User: How does this antibody Fv sit on its target, a PadR-like family transcriptional regulator from Bacillota?

Target: MNELILKKYIPMTETTYYTLLALNEPRHGYAIMQFISELTQKRIQMGTGTLYTMLGRLVEDRLIKIVSQDSVKKVYHITEEGNELIKMEIDRLTHQLENGEQIYGK

Starting design: VH: QVQLVQSGAEVKKPGASVKVSCKASGYTFIVYNIHWVRQAPGQGLEWMGYINPYNGDTKYNEKFKGKATMTSDTSASTAYMELSSLRSDDTAVYYCARSGYYRQYLDYWGQGTTVTVSS VL: DIVMTQSPSTLSASVGDRVTITCKASQSIKKLLAWYQQKPGKAPKLLISDAKTLQSGVPSRFSGSGSGTEFTLTISSLQPDDFATYFCQQYKTLPLTFGQGTKLEIK

Predicted structure:
Amino acid sequence: MNELILKKYIPMTETTYYTLLALNEPRHGYAIMQFISELTQKRIQMGTGTLYTMLGRLVEDRLIKIVSQDSVKKVYHITEEGNELIKMEIDRLTHQLENGEQIYGK
Amino acid sequence: QVQLVQSGAEVKKPGASVKVSCKASGYTFIVYNIHWVRQAPGQGLEWMGYINPYNGDTKYNEKFKGKATMTSDTSASTAYMELSSLRSDDTAVYYCARSGYYRQYLDYWGQGTTVTVSS
Amino acid sequence: DIVMTQSPSTLSASVGDRVTITCKASQSIKKLLAWYQQKPGKAPKLLISDAKTLQSGVPSRFSGSGSGTEFTLTISSLQPDDFATYFCQQYKTLPLTFGQGTKLEIK
């Protein structure tokens, strides 16, 4: 993973963040949308077009990979580089939360 | 598979310098800080400082400012610590270890480098 | 500097025992505490981060608890491989500081 990828994805958009979380396990596109909706209690409901455009970009940037496909659907999974990136973002968010709690007393 | 491999044992005389290396593999070197931790014979663990290999930032434990200099070579995925003006009480095992940038728990450690300072 | 104080300094126990090691911080570190195991001649090994989060590959008999200023490491049923020195470490504030260590010995 190089500096250009770090600059492109850190800080991470919410939709990218939850898509990478969903791909901690192999999933096809509709399963990704369902997982995100359930995890966020329906706060985030991604459209199909938006999702597949993002998946294409994430594959091109080697943050996810296609692990199987047939004539109907592709199954995606996070790569080692994608895991490094999501862990870096989790660390950043944890620090941001701590700074906020320190200032607002909880 | 994450691995930190340190340079071999060193025997030095008082007043000399030593430079310990820590070569990282199995992960993206620039996304973790590299820390140096000292353990004198029969003693506990003492944090010396860290370097951020992405931007070169260093933080030193005040006790080791002027004694230790931490650097990195991103192209070699290697961190270095140089100890100057060695004294007998600098005799210790020196570890490198990595952490995330903000939550700085040390998830992988090098095998340690024994530095012995004797007259 | 945040002072980390471990107790006991030495603990004698038998295989199968439940043991508890305590770590006290001189000021609140919230949950920003790690536990390490070190065997003679070896580097420390991370067991637990964020007070309670068990690291991958660490046996489930290890557990952590606490927040604020008091923390515990518990081994529910001691195994021969668990005889070692244990250190806590805070990462709330620089400089990072370790407890003095607890040596767990076979009785």

Expert: It rests against a mostly helical surface, chiefly through VH. All structures and binding effects described here are computed predictions, not laboratory measurements. Numbering is sequential along each chain.

In CDR-H3, VH Tyr101, Tyr102 and Arg103 each make a backbone hydrogen bond to target Asp91, which also forms a salt bridge with the arginine. Their side chains cover target Met88, Arg92, Thr94 and His95. In CDR-H1, VH Thr28 meets target Met1 and Glu84, while VH Ile30 and Val31 lie against target Leu6. VH Tyr54 in CDR-H2 touches target Glu3 and Leu6, and VL Leu32 reaches target Glu98. The best design so far serves as the template for each variant.

User: What happens with VH T28D plus VL L32F and K92L?

Expert: This variant is predicted to destabilize the complex greatly. In the template, VH Thr28 hydrogen-bonds to target Glu84 through both backbone and side chain, VL Leu32 touches target Glu98, and VL Lys92 has no steady partner. The variant has no reliable pose. Aspartate might repel target Glu84, but the three mutations cannot be separated.

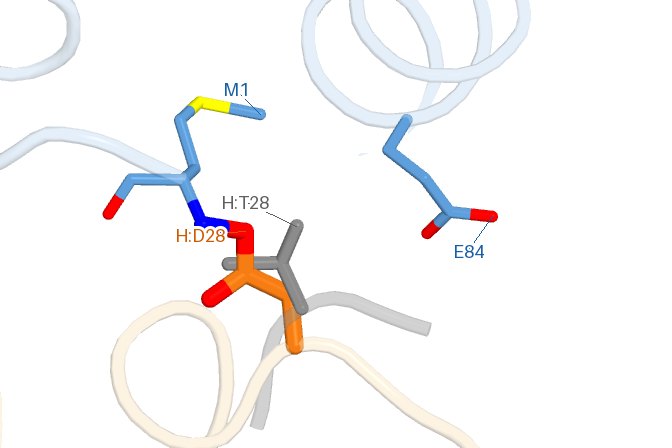
VH T28D near target Met1 and Glu84, with the old side chain gray, the new one orange and target residues blue. In every panel, a dashed line is a polar contact in that particular model; the description keeps to bonds found in a majority of the models.

User: And VH T28K with Y101A?

Expert: The pair is computed to be strongly unfavorable, and its placement is uncertain. Lysine could in principle pair with target Glu84, but it replaces threonine's short hydrogen-bonding side chain. Alanine removes the ring that rests on target Met88. Either loss could matter.

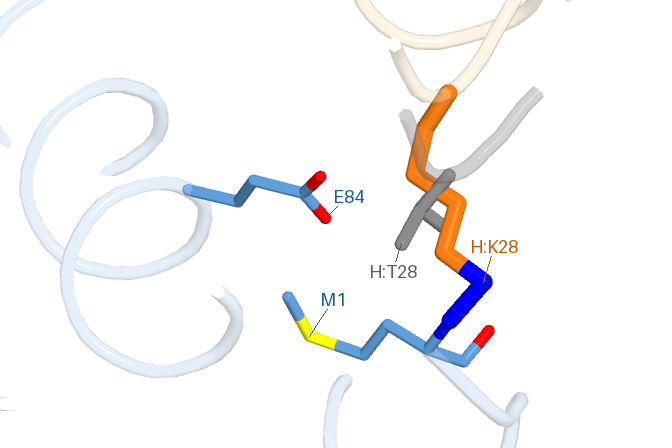
VH T28K beside target Met1 and Glu84.

User: What about VH V31L and Y101H?

Expert: Together they are predicted to destabilize the complex severely. Both original residues touch target Met88, and VH Val31 also meets target Leu6. No dependable new contacts emerge, though a longer leucine and a smaller, more polar ring may fit this hydrophobic patch poorly.

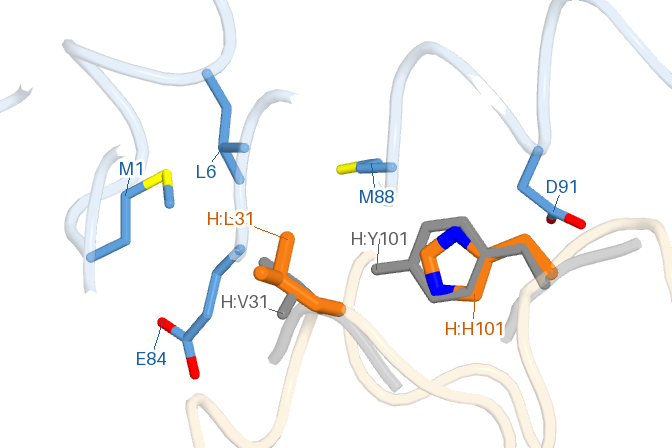
VH V31L and Y101H with target Met1, Leu6, Glu84, Met88 and Asp91.

User: How does VH T28Q fare alone?

Expert: It is computed to be highly unfavorable, leaving no trustworthy pose. Glutamine can donate hydrogen bonds too, so polarity alone seems insufficient. Threonine's compact shape probably lets it bond to target Glu84 while nestling against target Met1.

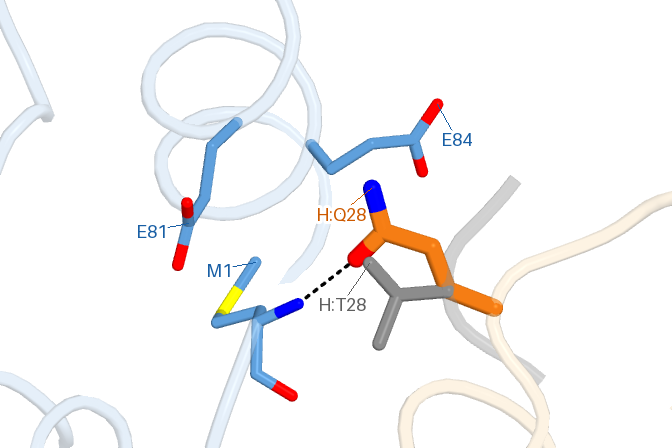
VH T28Q near target Met1, Glu81 and Glu84.

User: What do VH V31G and Y54H do?

Expert: They are predicted to destabilize the complex, though less drastically than the preceding variants. Glycine removes the side chain touching target Leu6 and Met88, and histidine offers target Glu3 and Leu6 a smaller ring. Lost packing is plausible, but the pose is too uncertain to confirm it.

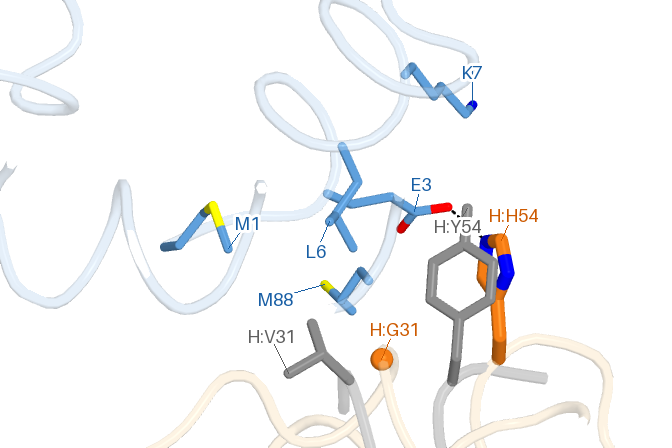
VH Y54H and V31G with target Met1, Glu3, Leu6, Lys7 and Met88.

User: And VH Y54R with VL L32K?

Expert: This pair is predicted to stabilize the complex and becomes the template. The old tyrosine and leucine merely lay against glutamates. Now VH Arg54 forms a salt bridge with target Glu3 while still touching Leu6, and VL Lys32 forms another with target Glu98. Charge complementarity probably helps, although neither mutation can take the credit alone.

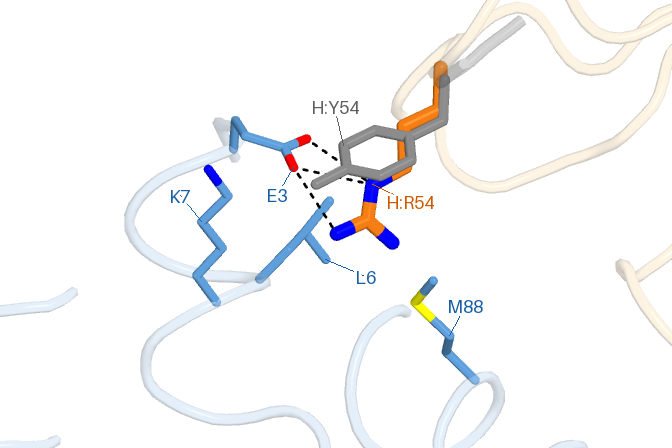
VH Y54R among target Glu3, Leu6, Lys7 and Met88.

User: What does VH T28D do by itself on this template?

Expert: The mutation is computed to be very unfavorable. Threonine's contacts with target Met1 and Glu84 give way to an unresolved pose. Repulsion from that glutamate may contribute, but neutral glutamine also fares badly, suggesting that losing threonine's particular fit is costly in itself.

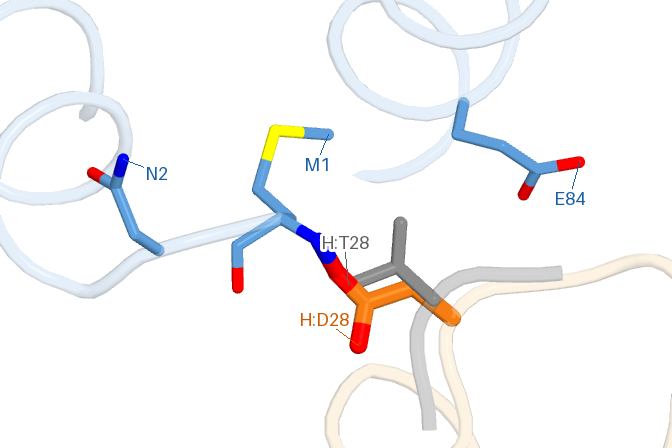
VH T28D beside target Met1, Asn2 and Glu84.

User: What about VH R54Y and G100L with VL K32T?

Expert: The combination is computed to be favorable, and all three mutations enter the template. Both recently gained salt bridges disappear: VH Tyr54 again lies against target Glu3 and Leu6, and VL Thr32 only grazes target Glu98. However, VH Leu100 packs against target Asp91, which glycine hardly reached, and VH Ile30 gains contact with target Glu3. The added packing may outweigh the lost charge pairs, but individual contributions are unresolved.

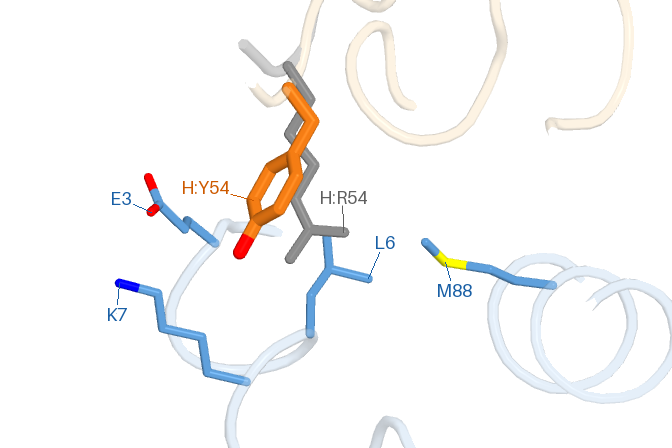
VH R54Y with target Glu3, Leu6, Lys7 and Met88.

User: How do VH I30L and Y102W fare with VL K30Y?

Expert: They are predicted to destabilize the complex substantially. VH Leu30 keeps target Leu6 but loses Glu3, and VH Trp102 keeps target Asp91 and His95 but loses Arg92. VL Tyr30 touches target Glu98 and hydrogen-bonds to target Glu101, which lysine only brushed. Those VL gains apparently do not offset the VH losses.

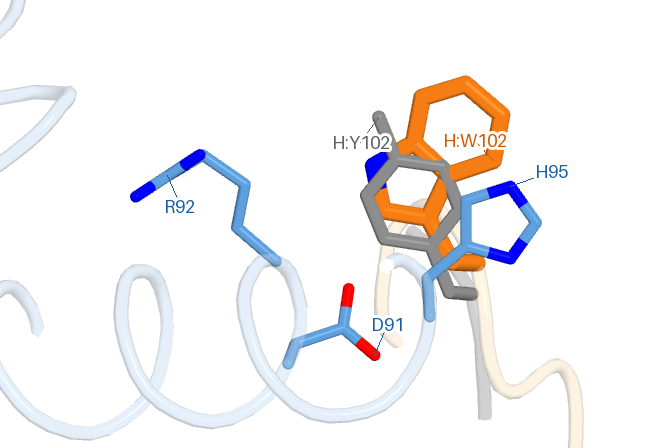
VH Y102W against target Asp91, Arg92 and His95.

User: And VH V31W with R103M?

Expert: The computed effect is strongly unfavorable, with no clear binding arrangement. Methionine cannot reproduce arginine's salt bridge to target Asp91, and tryptophan may be too bulky for valine's place beside target Leu6 and Met88.

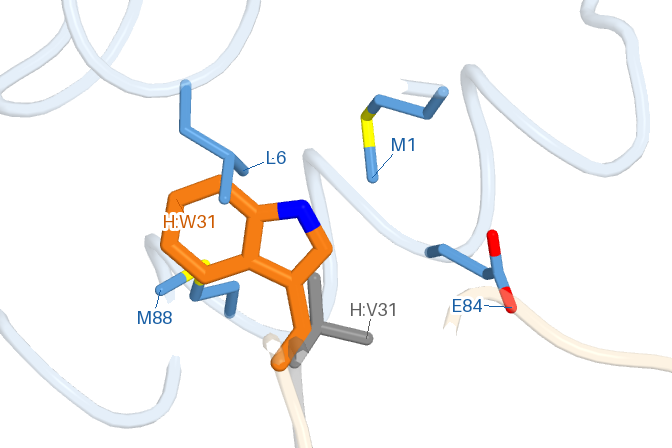
VH V31W, laid onto the template's pose, near target Met1, Leu6, Glu84 and Met88.

User: What happens with VH Y54W, L100F and R103Y?

Expert: These are predicted to destabilize the complex greatly. The template uses VH Tyr54 against target Glu3 and Leu6, and VH Leu100 and Arg103 against target Asp91. The variant cannot be placed reliably, but the new rings may crowd these sites, and the positive charge facing the aspartate is gone.

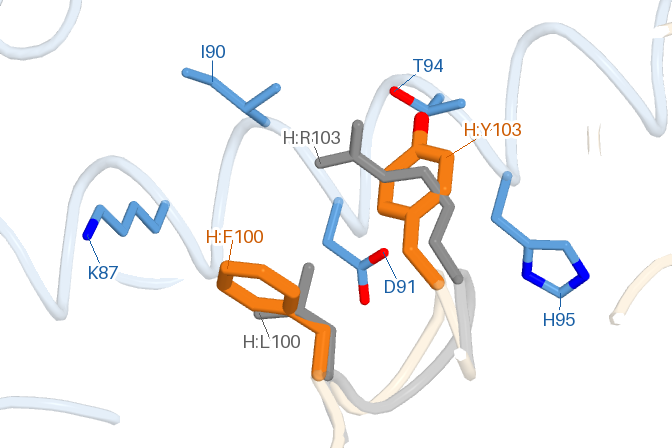
VH R103Y and L100F, overlaid on the template's pose, with target Lys87, Ile90, Asp91, Thr94 and His95.

User: What about VH Y27F, T28V and R103E?

Expert: This set is computed to be highly unfavorable and yields no credible pose. VH Tyr27 only skims target Glu84 in the template. Valine keeps threonine's shape but lacks the hydroxyl that bonds to that glutamate, while VH Glu103 would bring a like charge toward target Asp91. Both are plausible causes, and neither is isolated.

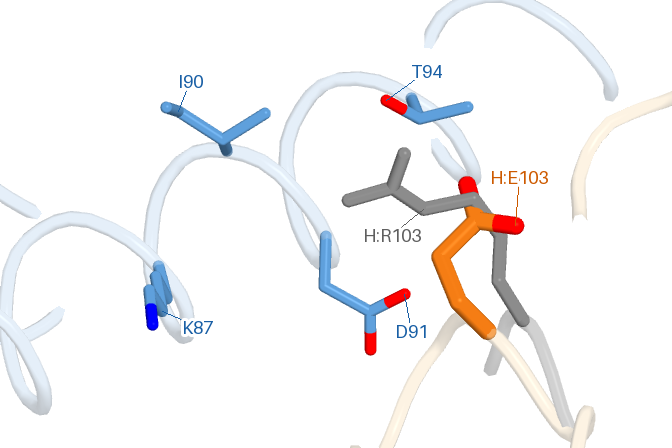
VH R103E, laid onto the template's pose, near target Lys87, Ile90, Asp91 and Thr94.

User: And VH I30T with Y101L?

Expert: The two are predicted to destabilize the complex sharply, and the pose shifts. VH Thr30 loses isoleucine's contact with target Leu6 and scarcely reaches Glu3. VH Leu101 retains the backbone bond to target Asp91 but loses Met88. VH Thr28 gives up its packing on target Met1 and both bonds to Glu84, instead bonding to the Met1 backbone and touching Glu3, while VH Tyr32 bonds to target Glu84. The replacement bonds seem a poor trade for the hydrophobic contacts.

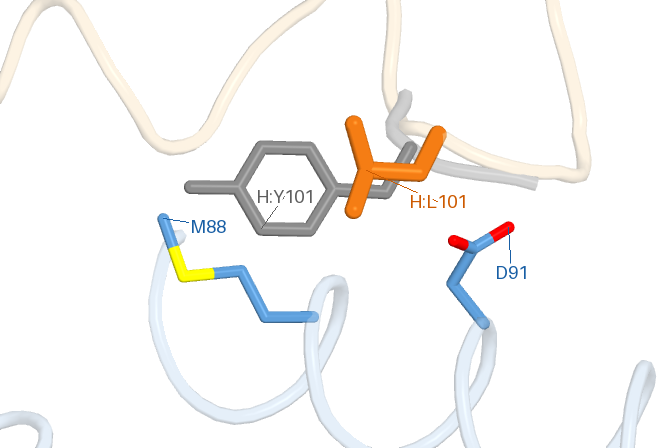
VH Y101L beside target Met88 and Asp91.

User: How do VH L100V, Y101N and R103K fare?

Expert: They are computed to be very unfavorable. The original side chains lie against target Asp91, Met88 and Thr94, respectively, and the variant's contacts cannot be assigned confidently. Lysine preserves the positive charge, which apparently is not enough when all three side chains shrink.

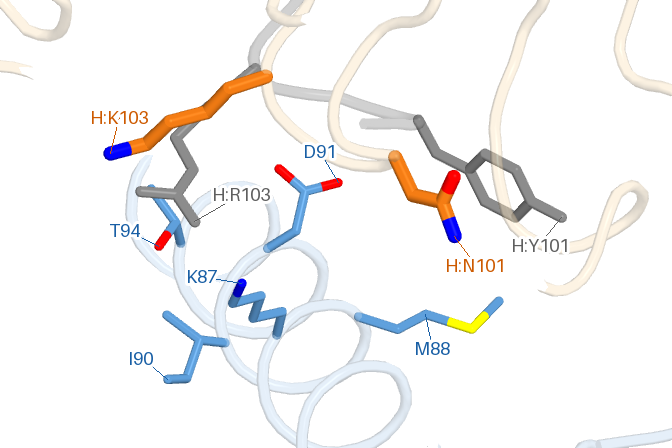
VH Y101N and R103K, overlaid on the template's pose, with target Lys87, Met88, Ile90, Asp91 and Thr94.

User: What does VH Y54R do alone?

Expert: It is predicted to stabilize the complex and is carried into the template. Arginine keeps tyrosine's packing against target Glu3 and Leu6 and adds a salt bridge to Glu3, although VH Ile30 loses contact with that glutamate. Here the benefit belongs to one mutation, probably because arginine combines a long stem for packing with a complementary charged tip.

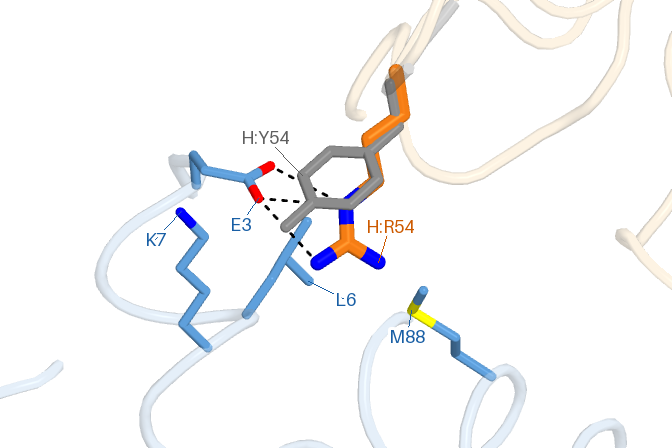
VH Y54R near target Glu3, Leu6, Lys7 and Met88.

User: And VH V31L with R54Y?

Expert: This variant is computed to be strongly unfavorable, so the template stays. VH Tyr54 keeps the packing but forfeits the salt bridge to target Glu3. VH Leu31 retains target Leu6 and Met88 and also reaches Glu84, while VH Ile30 trades target Leu6 for Glu3. The lost bridge probably explains part of the drop, and leucine may also disturb its neighbor's fit.

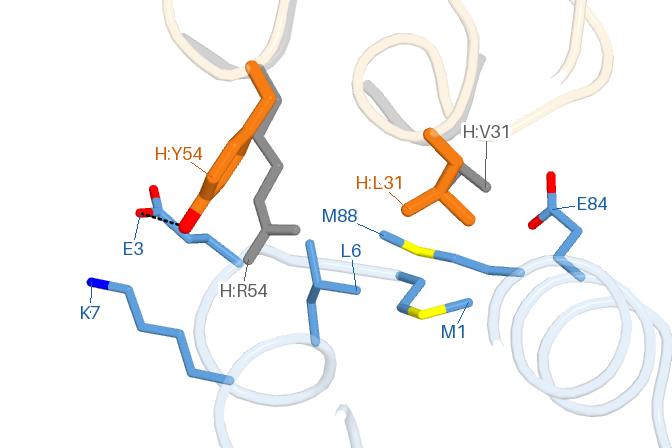
VH V31L and R54Y with target Met1, Glu3, Leu6, Lys7, Glu84 and Met88.

User: Which design comes out best overall?

Expert: The one carrying VH Y54R, VH G100L and VL L32T. Relative to the start, these mutations together are predicted to stabilize the complex greatly, with moderate confidence in the modelled interface.

Final design: VH: QVQLVQSGAEVKKPGASVKVSCKASGYTFIVYNIHWVRQAPGQGLEWMGYINPRNGDTKYNEKFKGKATMTSDTSASTAYMELSSLRSDDTAVYYCARSLYYRQYLDYWGQGTTVTVSS VL: DIVMTQSPSTLSASVGDRVTITCKASQSIKKTLAWYQQKPGKAPKLLISDAKTLQSGVPSRFSGSGSGTEFTLTISSLQPDDFATYFCQQYKTLPLTFGQGTKLEIK

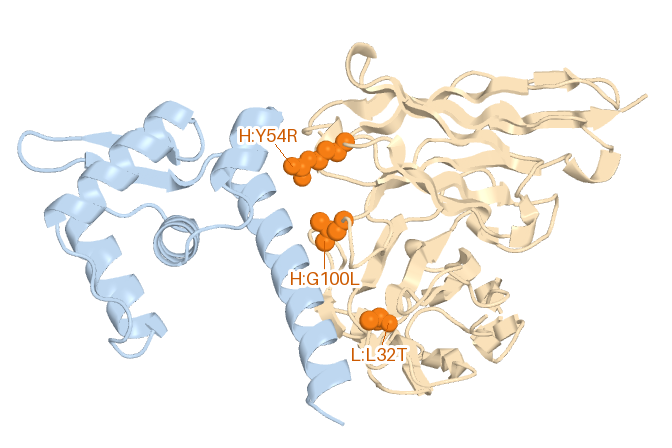
The whole final complex, with the target pale blue, the binder pale orange and side chains that differ from the start as orange spheres.

User: So what does this target want from a binder?

Expert: The predictions favor a CDR-H3 gathered around target Asp91, with backbone hydrogen bonds from VH residues 101 to 103 and a salt bridge from VH Arg103. They favor tyrosines at VH 101, against target Met88, and VH 102, against target Arg92 and His95. VH Leu100 adds packing, and compact, branched VH Ile30 and Val31 cover target Leu6. These preferences are inferred from combined mutations.

The clearest predicted preferences, supported by single mutations, are small, hydroxyl-bearing threonine at VH 28, facing target Glu84, and arginine at VH 54, facing target Glu3. Close VL contact appears dispensable. The predictions argue against longer or charged residues at VH 28, resizing VH Val31, replacing the contacting CDR-H3 tyrosines or arginine, and sacrificing central packing for extra contacts at the edge.